Engineer: The target is a profilin from Streptomycetaceae: MSWEPSCEGIVQSTPGVDAVFLADLSGSLYGTSDAAHWHPSPQETKEIVQTVRDPEATPRLAVQGENYALTARQDDTVIGKKDDKAIVAVATNKIVIVARVDENAAPQALRKLQTYAAENAS

The starting antibody Fv is: VH: EVQLVQSGAEVKKPGESLKISCKGSGYSSTEGRMGWVRQMPGKGLEWMGIINMDLDYTRYSPSFQGQVTISADKSITTAYLQWSSLKASDTAMYYCARRLRRGINTFDYWGQGTLVTVSS VL: DIVMTQTPLSSPVTLGQPASISCRSSQSLEMELGEIFLSWLQQRPGQPPRLLIYKGSNRFSGVPDRFSGSGAGTDFTLKISRVEAEDVGVYYCMQNLQVPTTFGGGTKVEIK

The predicted pose of the binder on its target:
Amino acid sequence: MSWEPSCEGIVQSTPGVDAVFLADLSGSLYGTSDAAHWHPSPQETKEIVQTVRDPEATPRLAVQGENYALTARQDDTVIGKKDDKAIVAVATNKIVIVARVDENAAPQALRKLQTYAAENAS
Amino acid sequence: EVQLVQSGAEVKKPGESLKISCKGSGYSSTEGRMGWVRQMPGKGLEWMGIINMDLDYTRYSPSFQGQVTISADKSITTAYLQWSSLKASDTAMYYCARRLRRGINTFDYWGQGTLVTVSS
Amino acid sequence: DIVMTQTPLSSPVTLGQPASISCRSSQSLEMELGEIFLSWLQQRPGQPPRLLIYKGSNRFSGVPDRFSGSGAGTDFTLKISRVEAEDVGVYYCMQNLQVPTTFGGGTKVEIK
Repeated sequence: MSWEPSCEGIVQSTPGVDAVFLADLSGSLYGTSDAAHWHPSPQETKEIVQTVRDPEATPRLAVQGENYALTARQDDTVIGKKDDKAIVAVATNKIVIVARVDENAAPQALRKLQTYAAENAS
Repeated sequence: EVQLVQSGAEVKKPGESLKISCKGSGYSSTEGRMGWVRQMPGKGLEWMGIINMDLDYTRYSPSFQGQVTISADKSITTAYLQWSSLKASDTAMYYCARRLRRGINTFDYWGQGTLVTVSS
Repeated sequence: DIVMTQTPLSSPVTLGQPASISCRSSQSLEMELGEIFLSWLQQRPGQPPRLLIYKGSNRFSGVPDRFSGSGAGTDFTLKISRVEAEDVGVYYCMQNLQVPTTFGGGTKVEIK
């Protein structure tokens, strides 16, 4: 199954989101809306999943070497910030959804991604 | 009903090893994490560390790193706290406590405690 | 480590009167979306700790409504509106914002 249309769909439907990738909880990438600028390494994805799912772990939020500082945590969701950009990561029991967003759009993006995750958790 | 049931009180001599247990029930081991807390006689609470049974990840307080081993058997939702060589200063009450990843996200259920006495 | 400072150390209270316990953290326990990582525990004599309040102000299941939590940032308060005999014990604040989890030093509530 191709996951690229799902990633592209989230970008199109969510104001302030400029890129999305989907991965499994082991860090294997399912797809990305921006292969050139939003393509994590397997290790980066594993560290994001651990940060989202384990509040006791040292937070590590990086994509393509760009590090985001953890600024918010709620259940299986985190927000990290770097300059005027933010990363929003949401996990289900099966997948993690990771978006790059404008900093001001992070709260709205979080709610949209949580809704998408709930509708697509199986 | 969530329950955490700890192993019974222990009386030991300095230098002996010990492994105490905390068995959880009424929830899935994939939903929660099990922490250990020490309370020395007449003193407050000290967090020792926590194990995430789902991710098989353990984190220790700097004060207890290298002093104890925290482990688990997730098939029976049981966490363990272990000393290779007890000291008299290890005399304390030891509690386990559960922390869910979601919702309340703090130590919501506590075990009854295991009193460990280490004396010559 | 986040340092948690409780006052008073001891709170003798007449039955039926209110009690108020303060907890101060060395850094904010509130993240940007307003999530608060402060909890209150009760430890009755000879018993394990028991969760009373989580996320600053939410009562845990089975906790009587005479217990209330308030505060934000670095300053938090636990109030007992009318102290009963079963409320005797030591109360601790606890933070779960970052490892290591840390506790306040405790406040002993007793009947005078």

How does it sit?

Analyst: H: and L: mark the binder's heavy and light chains, target residues have no prefix, and numbering is sequential along each chain. The arginine-rich heavy loops meet the target loops carrying Glu56 and Asp76, while CDR-L1 lies against the strand around Ala72. Every structure and binding effect here is a computational prediction, not a measurement.

Engineer: H:Tyr57 rests against Gln50 and Ala57. Does H:Y57R hurt binding?

Analyst: No, it is predicted to help, and becomes the running best. The arginine hydrogen-bonds to Gln50 and forms a salt bridge with Asp54, probably suiting this polar patch better.

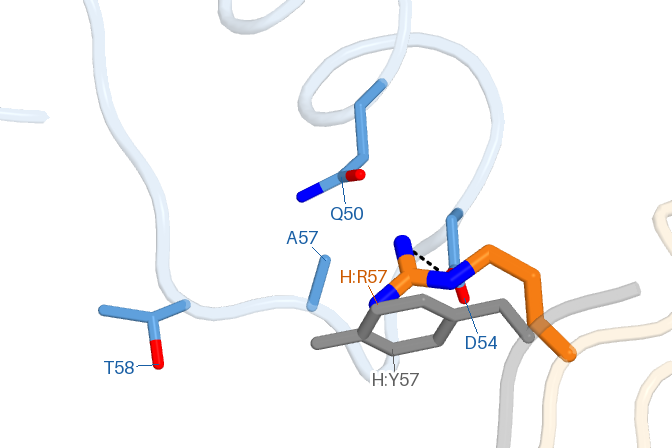
H:Y57R near Gln50, Asp54 and Ala57, with the old side chain gray, the new one orange and target residues blue. Only one of the repeated predictions is pictured each time, with dashes for its possible hydrogen bonds; a bond that most other predictions lack is treated as absent in the text.

Engineer: L:Leu33 touches Ala72 and Pro107. Does L:L33D reduce affinity?

Analyst: Yes, predicted affinity drops sharply, so leucine stays. No reliable pose emerges, but a carboxylate is plausibly costly on this nonpolar surface.

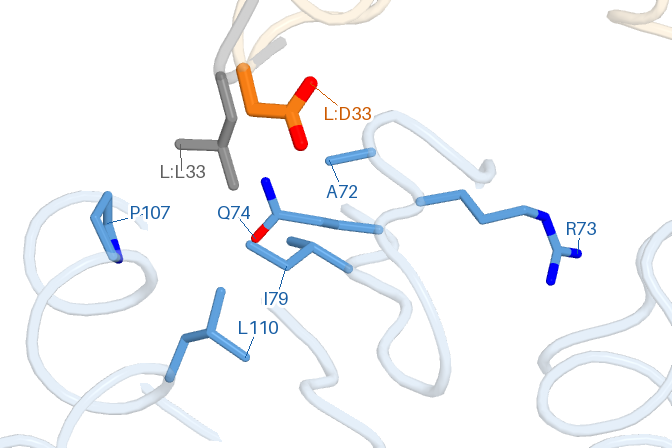
L:L33D laid onto the earlier pose, near Ala72, Ile79 and Pro107.

Engineer: H:Arg33 lies against Pro55 and pairs with Glu56. Should I expect H:R33Y to leave binding intact, or change it?

Analyst: Expect a large change for the worse, so arginine stays. The candidate cannot be placed with confidence; losing the charge facing Glu56 may contribute.

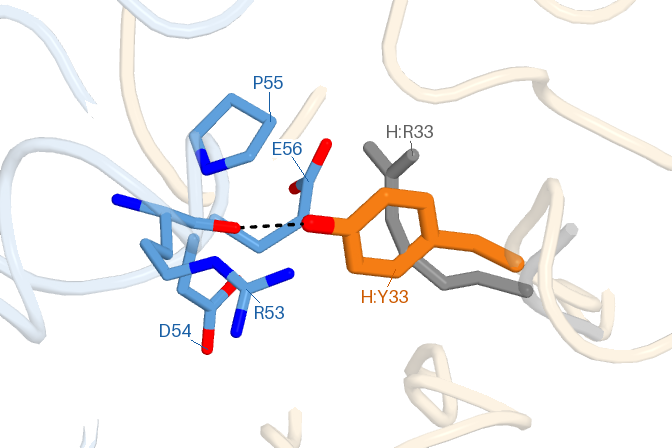
H:R33Y near Pro55 and Glu56.

Engineer: L:Thr101 has no consistent target contact. Is the L:T101Y candidate a stronger or weaker binder than the running best?

Analyst: Stronger, by prediction, and the change is kept. Tyrosine reaches Glu56, lying against it and making a hydrogen bond. That added reach likely explains the gain, which comes even though H:Arg57 loses its bridge to Asp54.

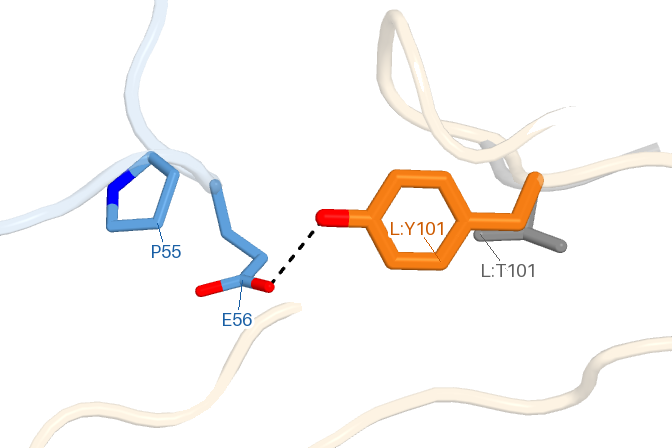
L:T101Y near Pro55 and Glu56.

Engineer: Back to H:Arg33, on Pro55 and Glu56. Explain what H:R33W does to binding.

Analyst: It impairs predicted binding and is dropped. Tryptophan still touches both residues but cannot form the salt bridge, suggesting that bulk is no substitute for arginine's polar tip.

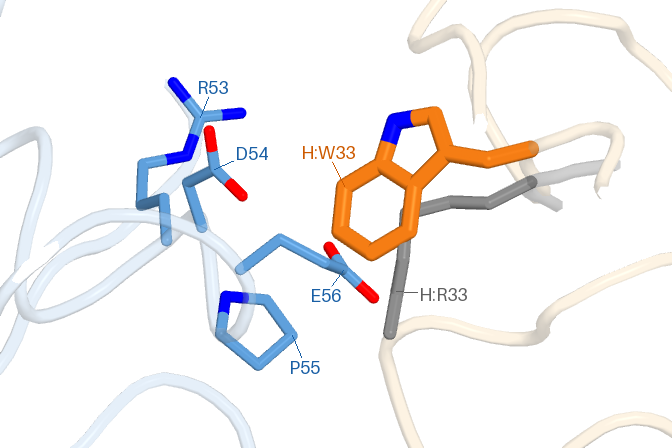
H:R33W beside Pro55 and Glu56.

Engineer: H:Arg99 also forms a salt bridge with Glu56. How does H:R99Y look for binding?

Analyst: Poor; modelled binding deteriorates, so arginine remains. The tyrosine finds no lasting contact, and gains by H:Arg57 and H:Arg101 apparently fail to repay the lost charge pair.

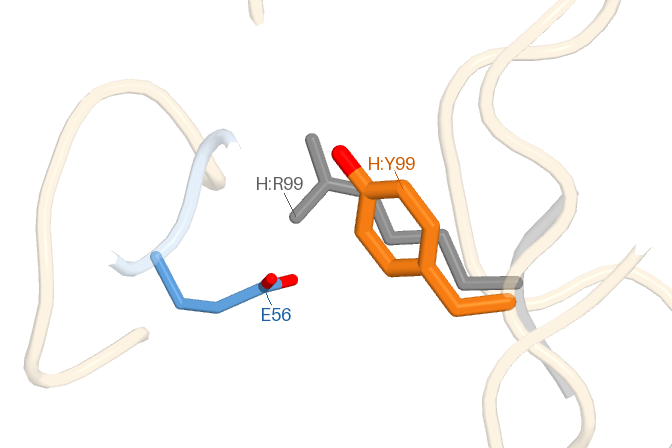
H:R99Y near Glu56.

Engineer: H:Gly32 makes no regular contact with the target. Does H:G32H hurt binding?

Analyst: No, computed binding is essentially unchanged, and the running best stands. Histidine does not engage the target either, which probably explains it.

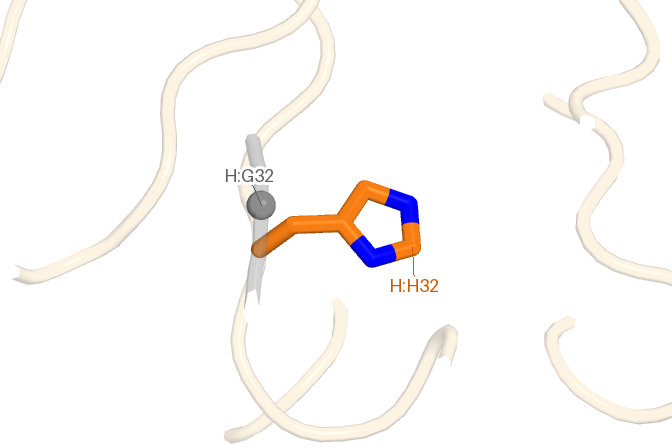
H:G32H, with no target residue close enough to draw.

Engineer: H:Arg101 pairs with Asp76 but sits near the positive Arg53. Does H:R101Y reduce affinity?

Analyst: No, it leaves predicted affinity about as is, and this candidate is not adopted. Tyrosine settles against Pro55, and H:Arg57 regains its bridge to Asp54. Removing an attraction and a repulsion together may roughly balance out.

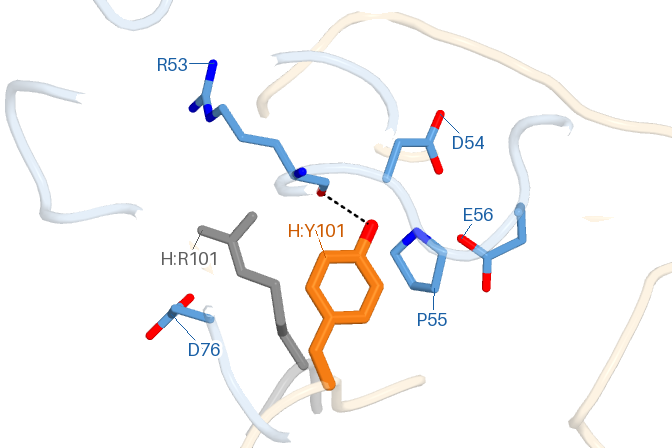
H:R101Y near Arg53, Pro55 and Asp76.

Engineer: L:Leu33 now touches Ala72, Ile79 and Pro107. Should I expect L:L33T to leave binding intact, or change it?

Analyst: Expect it to become much worse, so leucine is retained. Threonine reaches only Ala72. As with aspartate, a shorter, more polar side chain seems to cover this hydrophobic patch poorly.

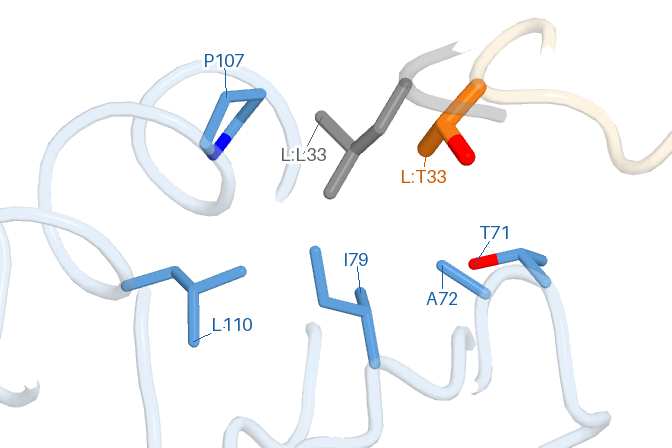
L:L33T near Ala72, Ile79 and Pro107.

Engineer: L:Met31 lies along Leu70, Thr71 and Ala72, L:Leu33 covers that same hydrophobic patch, and L:Glu35 grazes Arg73 and Gln74. Is L:M31L/L33V/E35D stronger or weaker than the running best?

Analyst: Far weaker in the prediction, so none is kept. L:Leu31 preserves the contacts and adds Arg73, while L:Asp35 remains peripheral. L:Val33 makes a backbone hydrogen bond with Thr71 but leaves the patch. That loss fits the other substitutions there, though the three changes cannot be separated.

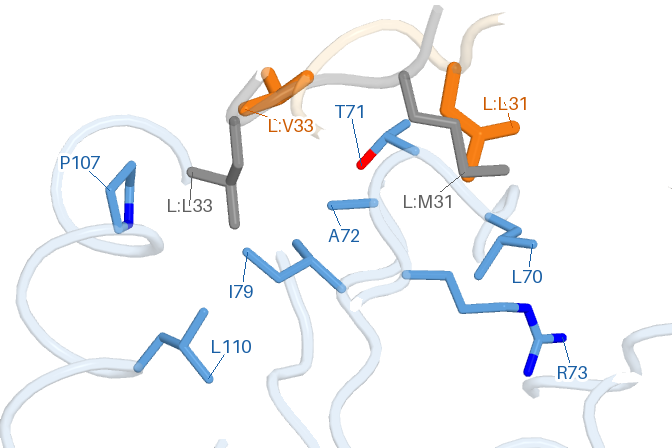
L:M31L/L33V near Leu70, Thr71, Ala72, Ile79 and Pro107.

Engineer: H:Arg33 still touches Pro55 and bridges to Glu56. Explain what H:R33M does to binding.

Analyst: It impairs computed binding and is set aside. Methionine keeps Pro55 but loses Glu56. Like both aromatic replacements, it lacks arginine's charged, hydrogen-bonding tip, the likely common shortfall.

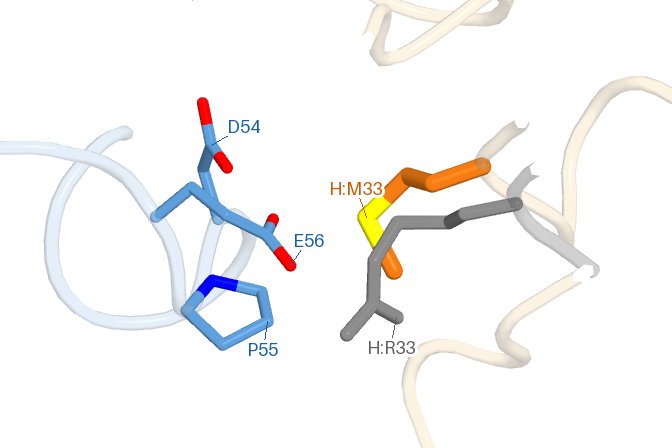
H:R33M near Asp54, Pro55 and Glu56.

Engineer: H:Ile50 touches Glu56, H:Arg57 rests on Gln50, and H:Arg101 pairs with Asp76 near Arg53. How does H:I50V/R57T/R101Y look for binding?

Analyst: Promising: predicted binding improves, making this the running best. H:Val50 still touches Glu56, and H:Thr57 hydrogen-bonds to Asp54. H:Tyr101 nestles among Pro55, Arg73, Asp75 and Asp76, hydrogen-bonding to Arg73 and the backbones of Val52 and Asp75. Meanwhile H:Arg33 trades Pro55 and Glu56 for a hydrogen bond to the Arg53 backbone, so its salt bridge appears dispensable here. Since H:R101Y alone is neutral, the gain may come from the other changes or from the combination.

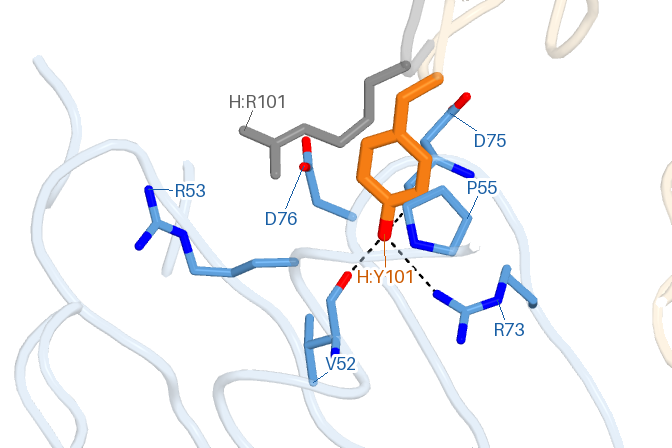
H:R101Y near Val52, Pro55, Arg73, Asp75 and Asp76.

Engineer: L:Glu35 now touches and hydrogen-bonds to Gln74. Does L:E35Q hurt binding?

Analyst: No, modelled binding is about the same, and glutamate stays. Glutamine only brushes Ala72, Arg73 and Gln74, suggesting that the hydrogen bond is worth little.

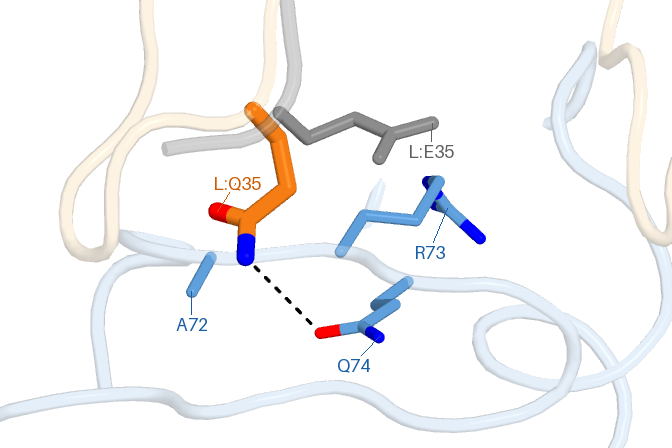
L:E35Q near Ala72, Arg73 and Gln74.

Engineer: L:Glu32 pairs with Lys81 and makes a backbone hydrogen bond with Thr71. Does L:E32D reduce affinity?

Analyst: No, predicted affinity holds level, and the running best is unchanged. Aspartate keeps both interactions, so the shorter acid apparently suffices.

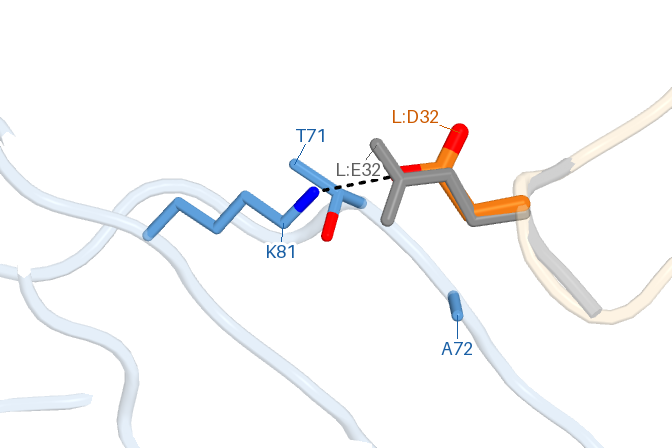
L:E32D near Thr71, Ala72 and Lys81.

Engineer: Which design comes out best overall?

Analyst: The one carrying H:I50V/Y57T/R101Y and L:T101Y. It is predicted to bind far better than the start, with a confidently modelled interface: VH: EVQLVQSGAEVKKPGESLKISCKGSGYSSTEGRMGWVRQMPGKGLEWMGVINMDLDTTRYSPSFQGQVTISADKSITTAYLQWSSLKASDTAMYYCARRLYRGINTFDYWGQGTLVTVSS VL: DIVMTQTPLSSPVTLGQPASISCRSSQSLEMELGEIFLSWLQQRPGQPPRLLIYKGSNRFSGVPDRFSGSGAGTDFTLKISRVEAEDVGVYYCMQNLQVPYTFGGGTKVEIK

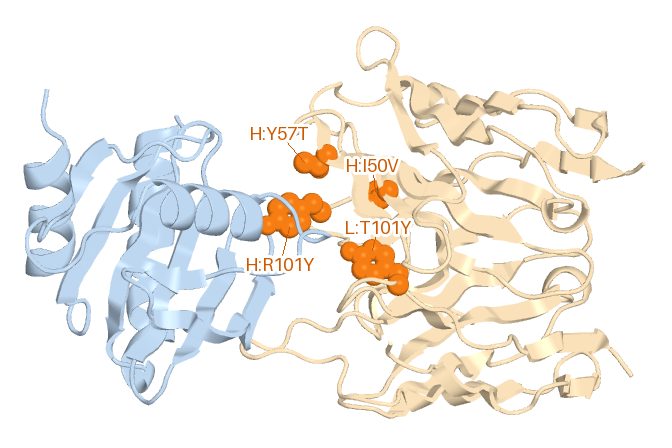
The whole final complex, with the target pale blue, the binder pale orange and side chains that differ from the start as orange spheres.

Engineer: What does this target want from a binder?

Analyst: The predictions favor surrounding Glu56 with positive charge from H:Arg99, a hydrogen-bonding ring at L:Tyr101 and nonpolar contact from H:Val50 and L:Val99. They prefer H:Arg33 to tyrosine, tryptophan or methionine, although its partner shifts. In the best model, H:Thr57 and H:Arg59 hold Asp54, H:Arg102 pairs with Asp76, and H:Tyr101 spans the two acidic loops. The three heavy-chain changes are supported as a set.

Along the strand, the favored design has L:Met31 for packing and an acid of either length facing Lys81. L:Leu33 is best kept: it has no steady contact in the final model, yet every candidate replacing it fares far worse. The predictions argue against shortening that leucine or making it polar, and against neutralizing H:Arg33 or H:Arg99.